# Nanobody variants against an HD domain-containing protein

Target, an HD domain-containing protein: MTTNPHPHENLDLKPVLEAVLKDYELPLTGDHGIIHWARVLENGLLVGRHAGANLRVVSLFAVLHDSQRINECSDPAHGPRAALFAEGLQGQVFQLDAGELELLKTACRGHTHEKHHPDVTIQTCWDADRLDLGRVGITPHPNYLNTSHAKLKETILWADGRASMRFIPELIQKNWGIDVRRIRG

Starting nanobody, numbered sequentially along the chain: EVQLVESGGGLVQPGGSLRLSCAASGFTFSSYVMSWVRQAPGKGLEWIGRIFTDGGTNYNPSLESLVTISRDNSKNTLYLQMNSLRAEDTATYYCARMELDPGGSPVFMGYWGQGTTVTVSS

Predicted starting complex, target first:
Amino acid sequence: MTTNPHPHENLDLKPVLEAVLKDYELPLTGDHGIIHWARVLENGLLVGRHAGANLRVVSLFAVLHDSQRINECSDPAHGPRAALFAEGLQGQVFQLDAGELELLKTACRGHTHEKHHPDVTIQTCWDADRLDLGRVGITPHPNYLNTSHAKLKETILWADGRASMRFIPELIQKNWGIDVRRIRG
Amino acid sequence: EVQLVESGGGLVQPGGSLRLSCAASGFTFSSYVMSWVRQAPGKGLEWIGRIFTDGGTNYNPSLESLVTISRDNSKNTLYLQMNSLRAEDTATYYCARMELDPGGSPVFMGYWGQGTTVTVSS
Repeated sequence: MTTNPHPHENLDLKPVLEAVLKDYELPLTGDHGIIHWARVLENGLLVGRHAGANLRVVSLFAVLHDSQRINECSDPAHGPRAALFAEGLQGQVFQLDAGELELLKTACRGHTHEKHHPDVTIQTCWDADRLDLGRVGITPHPNYLNTSHAKLKETILWADGRASMRFIPELIQKNWGIDVRRIRG
Repeated sequence: EVQLVESGGGLVQPGGSLRLSCAASGFTFSSYVMSWVRQAPGKGLEWIGRIFTDGGTNYNPSLESLVTISRDNSKNTLYLQMNSLRAEDTATYYCARMELDPGGSPVFMGYWGQGTTVTVSS
């Protein structure tokens, strides 16, 4: 039986979103914006439940990993910036233990350029992100995925279908209080 | 192999319009997300926008009212229409093809051309 029965319900992401959006300058509904973060969250919760990942870390990664982008084209340092930003929020906006914080920072730091990782929580973070590649016209390929559940054909088809059709998760309005129909990016 | 050749740059007066073209070869053009990016003298790269395989577009909000990106898959050509040009639009304009980096993340300037220079001067 699992050790984390209600992980995302115990972590309120709204204050994290508020901290991110305070200085966020890119289009909010762009390719790396809030709709992407929401699909990554849902991908990560699905994959992470099957993999036994730390879902608190997975949830924070979803909203933080691209939060410090300054460019929608080439921004190789945005992962490291997200890790530093996350460390700055620790103890102010959310509370992780030291091991969890290190997992979050490592996941953010390497999410663009590292292919695989031995830690299941980091694996889940990166799979969650890469399952959303359909938003930019790329079907996710198992060679870039880590966990067995993310590699399943049905998981890839589900996630790719959502990403390529630009599905807008209900949680954005319901949990974050943001109406994306009133913003364009 | 892969080639992107921008054209249509030149000298234009403020308030004028210009259409840039990007001829693509060496790959299946219709299967790739394409972007326009510019670099003003002494400044960093500024993205203009991108066009998806289905023709949908995303633009830099600061430029959205001034530019239109289109593609003609039968001619393997990407276009940038610019209107109401100002001195601040003086830059080298590049078209770019999206790639994946080794970790599987998108790189919207994976391949890019040599650029075409637009000078807006009165």

All structures and mutation effects came from comparing computer predictions, and none was measured.

## CDR2 near the target's Asp31 loop

The first design carried N58R in CDR2, where Asn58 had formed a hydrogen bond with target Asp31. The mutation was predicted to be beneficial and was kept. Arg58 made a salt bridge with Asp31 and a hydrogen bond to the backbone of target Thr29. These interactions probably outweighed the cost of lying against the similarly charged target Arg166.

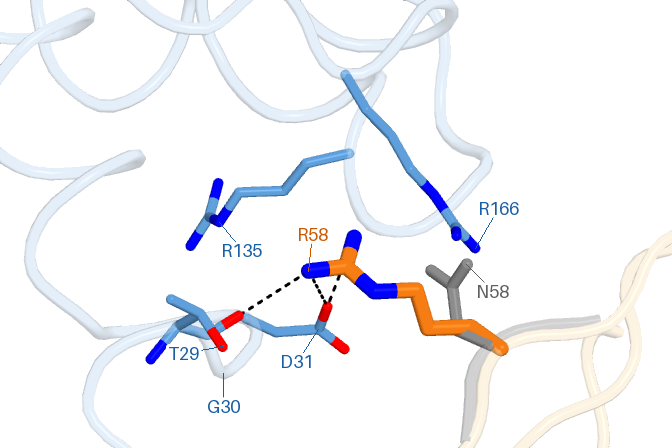
N58R near Thr29, Asp31 and Arg166 of the target, with the old side chain in gray (overlaid on the new pose), the new one in orange and target residues in blue. Here and below, any dashes link polar atoms that lie close in one sampled model; the text follows the consensus of the predictions, so the two can differ.

## CDR3 along target Cys73 and Thr112

F108E replaced a CDR3 phenylalanine that rested against target His32 and Val136. Compared with the best design so far, the change was computed to be favorable, and it was carried forward. Glu108 contacted target Cys73 and formed a backbone-to-backbone hydrogen bond with it, as Phe108 had in the starting design. Binder Asp101 and Gly103 also gained contacts with target Thr112, so the benefit may have come from a resettled loop more than from the new charge.

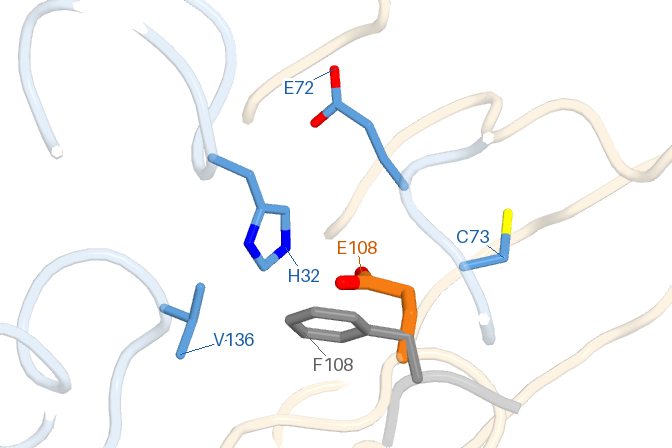
F108E with target His32, Glu72, Cys73 and Val136.

S105L altered a CDR3 serine that hydrogen-bonded to the backbone of target His111 and lay against Thr112. The design was expected to be a much weaker binder and was dropped. It could not be placed reliably on the target. Leucine lacks the hydroxyl and was probably too bulky for this polar site.

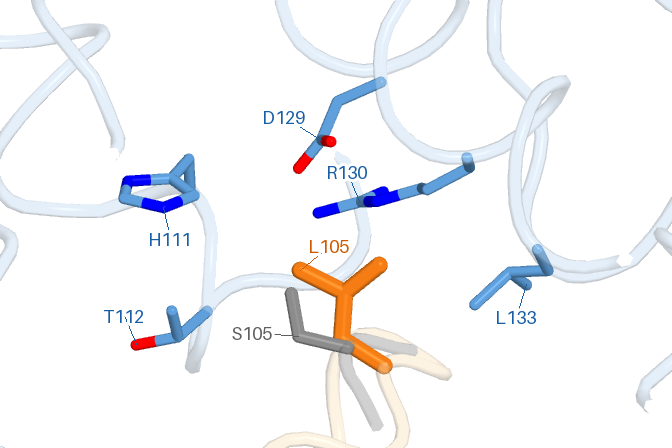
S105L with target His111, Thr112, Asp129 and Arg130.

In the same loop, D101T changed an aspartate that touched target Thr112. This mutation was predicted to be beneficial and joined N58R/F108E. Thr101 preserved the contact and added a hydrogen bond to the Thr112 backbone, suggesting that a small, neutral hydroxyl side chain suited the site better than a carboxylate.

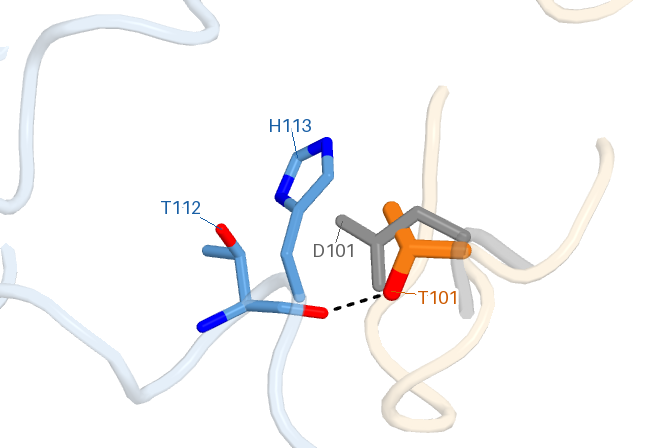
D101T beside target Thr112 and His113.

S105T added a methyl group to the serine that bonded to the backbone of target His111. The result was computed to be unfavorable, and Ser105 stayed. Thr105 still touched target Thr112 but lost the hydrogen bond, possibly because its branched side chain could not orient the hydroxyl in the same way.

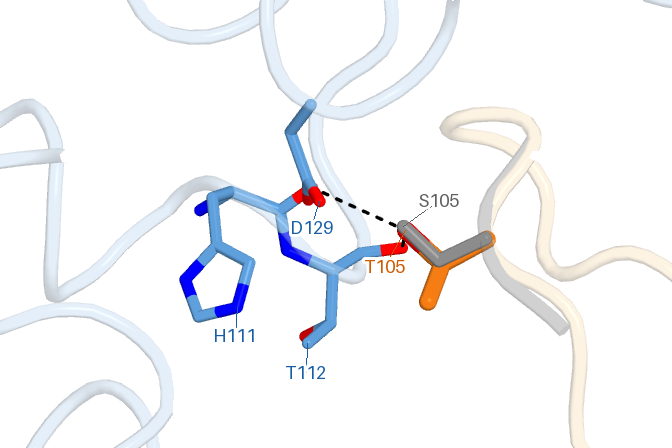
S105T with target His111, Thr112 and Asp129.

## CDR2 between target Asp31 and Val136

R50K/F52I changed two CDR2 residues: Arg50, which formed a salt bridge with target Asp31 and touched Val136, and Phe52, which covered target Val136 and Gly137. The pair was predicted to be strongly deleterious and was not kept. No dependable binding arrangement emerged. Losing the guanidinium group, the aromatic ring or both could have been responsible, and this design did not separate them.

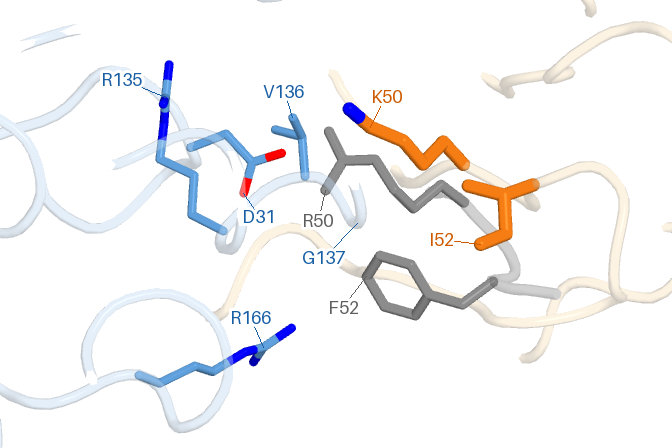
R50K/F52I with target Asp31, Val136, Gly137 and Arg166.

R58G removed the side chain that reached target Thr29, Asp31 and Arg166. A weaker binder was expected, so Arg58 was retained. Gly58 had no persistent contact with the target, and the loss of the salt bridge and hydrogen bond was the likely cause.

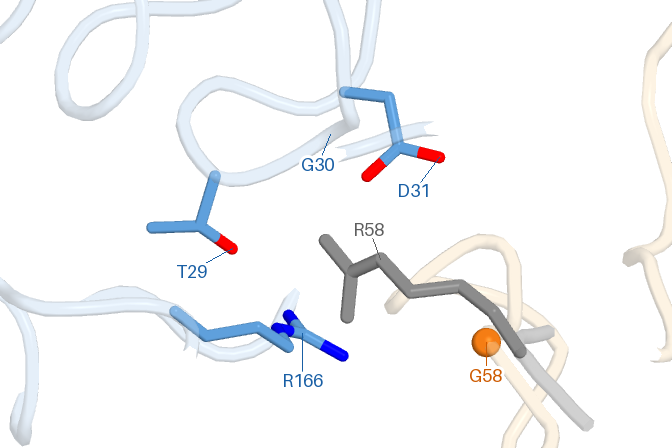
R58G near target Thr29, Asp31 and Arg166.

## The CDR3 tip and its flank

T101S/V107N combined mutations at Thr101, which bonded to the backbone of target Thr112, and Val107, which sat against target Ser74. The combination was computed to be favorable and became the best design so far. Ser101 kept the hydrogen bond, Asn107 only grazed target Cys73, and framework Trp47 gained contact with that cysteine. These contacts did not clearly explain the gain, and neither mutation could be credited alone.

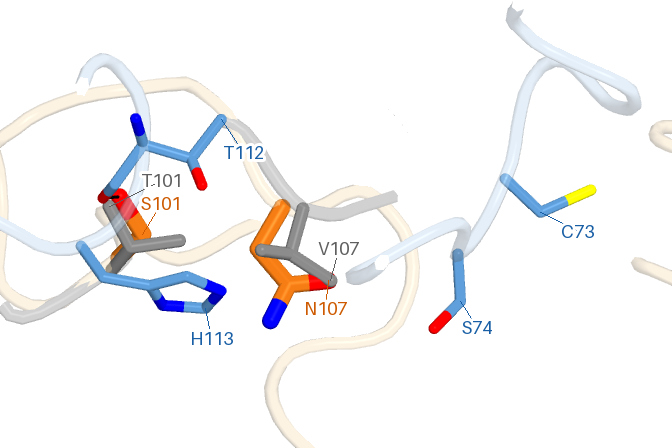
T101S/V107N with target Cys73, Ser74, Thr112 and His113.

G104K/N107Y changed two lightly engaged residues: Gly104 brushed target Thr112, Arg130, Leu133 and Tyr144, while Asn107 skimmed target Cys73. The design was expected to be a far weaker binder and was set aside. Its position on the target was uncertain. Lysine may have crowded the loop tip or been repelled by Arg130, although the bulky tyrosine could also have been responsible.

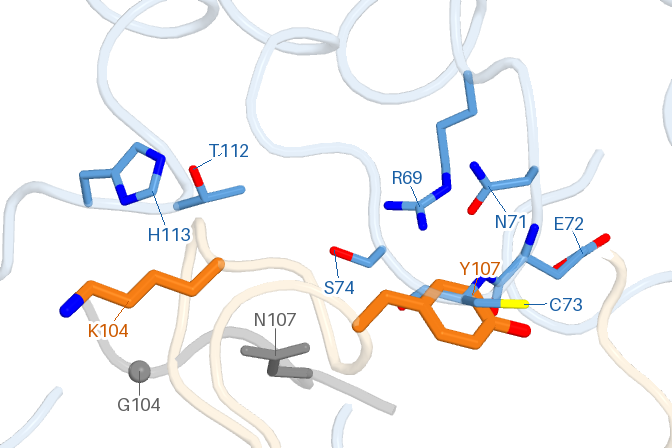
G104K/N107Y overlaid on the earlier design's pose, with target Glu72, Cys73, Ser74 and Thr112.

## CDR2 facing target Gly137 and Arg166

F52N put a small amide in place of the ring lying over target Val136 and Gly137. It was predicted to be strongly deleterious, and Phe52 remained. Asn52 made only marginal contact with those residues. The exposed surface of a valine and a glycine probably needed a broad, nonpolar partner.

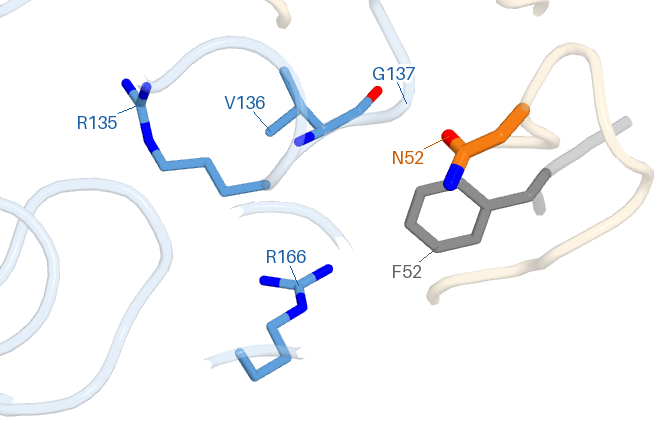
F52N with target Arg135, Val136, Gly137 and Arg166.

R58N restored the starting residue where arginine had engaged target Thr29, Asp31 and Arg166. The reversion was computed to be unfavorable and was discarded. Asn58 now hydrogen-bonded to Arg166 but made neither the Asp31 salt bridge nor the Thr29 bond, and binder Glu108 lay near the similarly charged Asp31. Relieving repulsion with Arg166 apparently did not repay the loss of a positive charge beside that aspartate.

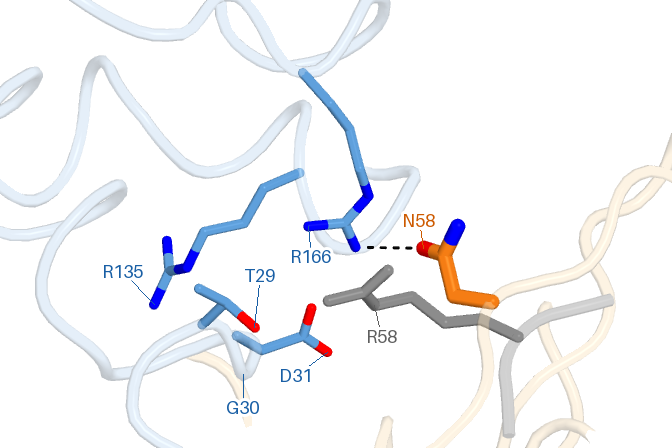
R58N among target Thr29, Asp31 and Arg166.

## CDR3 beside target His111 and Arg130

G103Y/G104R replaced both glycines at the CDR3 tip. The Gly103 backbone had hydrogen-bonded to target Thr112 and Arg130, while Gly104 lightly touched the same area. This design was computed to be highly unfavorable, and both glycines stayed. The model gave no reliable placement. Large side chains may have disrupted a turn that depended on glycine's flexibility, and Arg104 may have added repulsion near target Arg130.

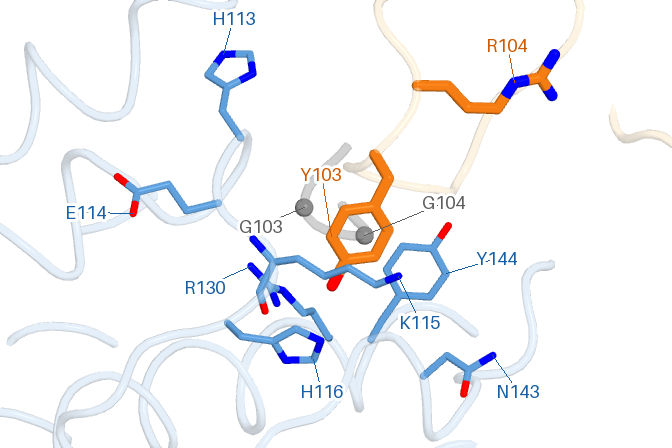
G103Y/G104R overlaid on the earlier design's pose, with target His113, Lys115, Arg130 and Tyr144.

S105I introduced a branched hydrocarbon where serine met target His111 and Thr112. A much weaker binder was expected, and the mutation was dropped. Ile105 contacted target Thr112 and Arg130 but had no hydrogen bond to His111, and binder Val33, Arg58 and Leu100 each lost packing elsewhere. The extra bulk probably shifted the nanobody out of its close fit.

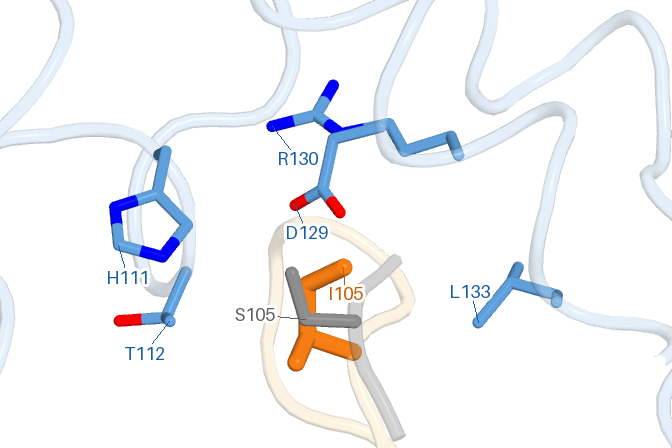
S105I with target His111, Thr112, Arg130 and Leu133.

P102Q/S105D altered the same serine along with Pro102, which made only glancing contact with target Thr112, His113, Lys115 and Tyr144. Together the mutations were predicted to be strongly deleterious, and neither was kept. Gln102 remained peripheral, while Asp105 lost the His111 bond and sat near target Asp129. Repulsion between the carboxylates was a plausible cause, though removing proline may also have loosened the loop.

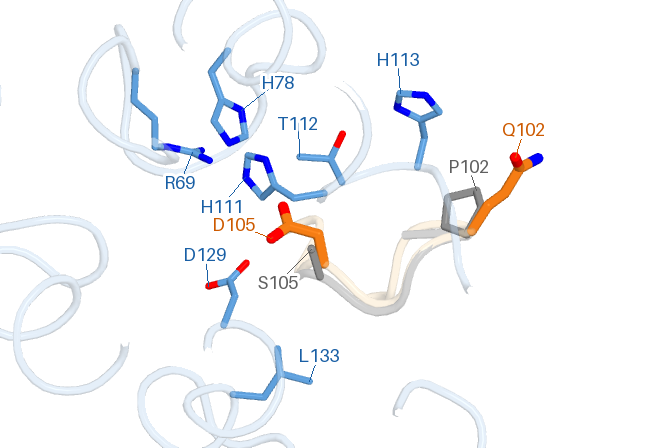
P102Q/S105D with target His111, Thr112, His113 and Asp129.

## The CDR2 salt bridge to target Asp31

R50K alone exchanged the arginine that paired with target Asp31, touched Val136 and lay near Arg166. Although it conserved the charge, it was computed to be highly unfavorable and was not adopted. Lys50 kept the salt bridge but lost the Val136 contact. Binder Arg58 also packed less closely on Asp31, and binder Glu108 now sat near that acidic residue. Arginine's longer reach and flat guanidinium group therefore seemed to matter beyond its charge.

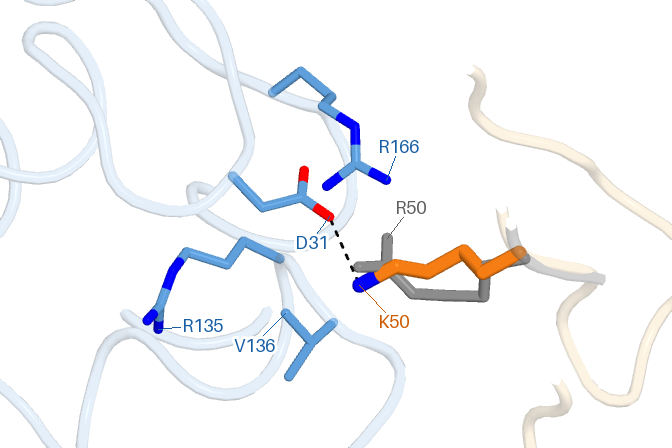
R50K with target Asp31, Val136 and Arg166.

## The whole interface

The best design overall carried N58R/D101S/V107N/F108E. It was expected to be a much stronger binder than the starting nanobody, and its interface was modelled with confidence.

Its sequence: EVQLVESGGGLVQPGGSLRLSCAASGFTFSSYVMSWVRQAPGKGLEWIGRIFTDGGTRYNPSLESLVTISRDNSKNTLYLQMNSLRAEDTATYYCARMELSPGGSPNEMGYWGQGTTVTVSS

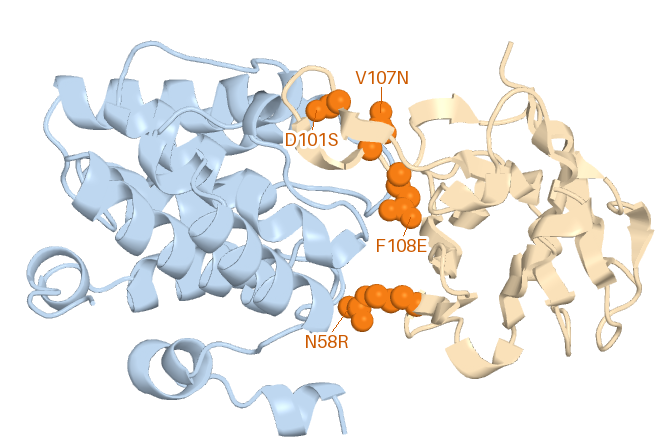
The final complex, with the target in pale blue, the nanobody in pale orange and side chains that differ from the start as orange spheres.

In CDR2, the predictions favored arginines at binder positions 50 and 58, both paired with target Asp31, and an aromatic ring at 52 over target Val136 and Gly137. Binder Met98, Leu100 and Pro106 covered the nonpolar patch formed by target Leu133, Val136 and Ile138, while framework residues and Met109 surrounded target Cys73, but these binder positions were not varied.

In CDR3, the predictions favored small residues that reached the target's backbone: serine or threonine at 101, serine specifically at 105, and glycines at the 103–104 turn. Glutamate was preferred to phenylalanine at 108, whereas Asn107 was supported only in combination with Ser101.

The predictions argued against lysine at 50, asparagine at 52, short uncharged residues at 58 and side chains larger than serine at 105. Bulky or positive residues at the glycine turn and an acid near target Asp129 also appeared best avoided, although that evidence came only from paired mutations.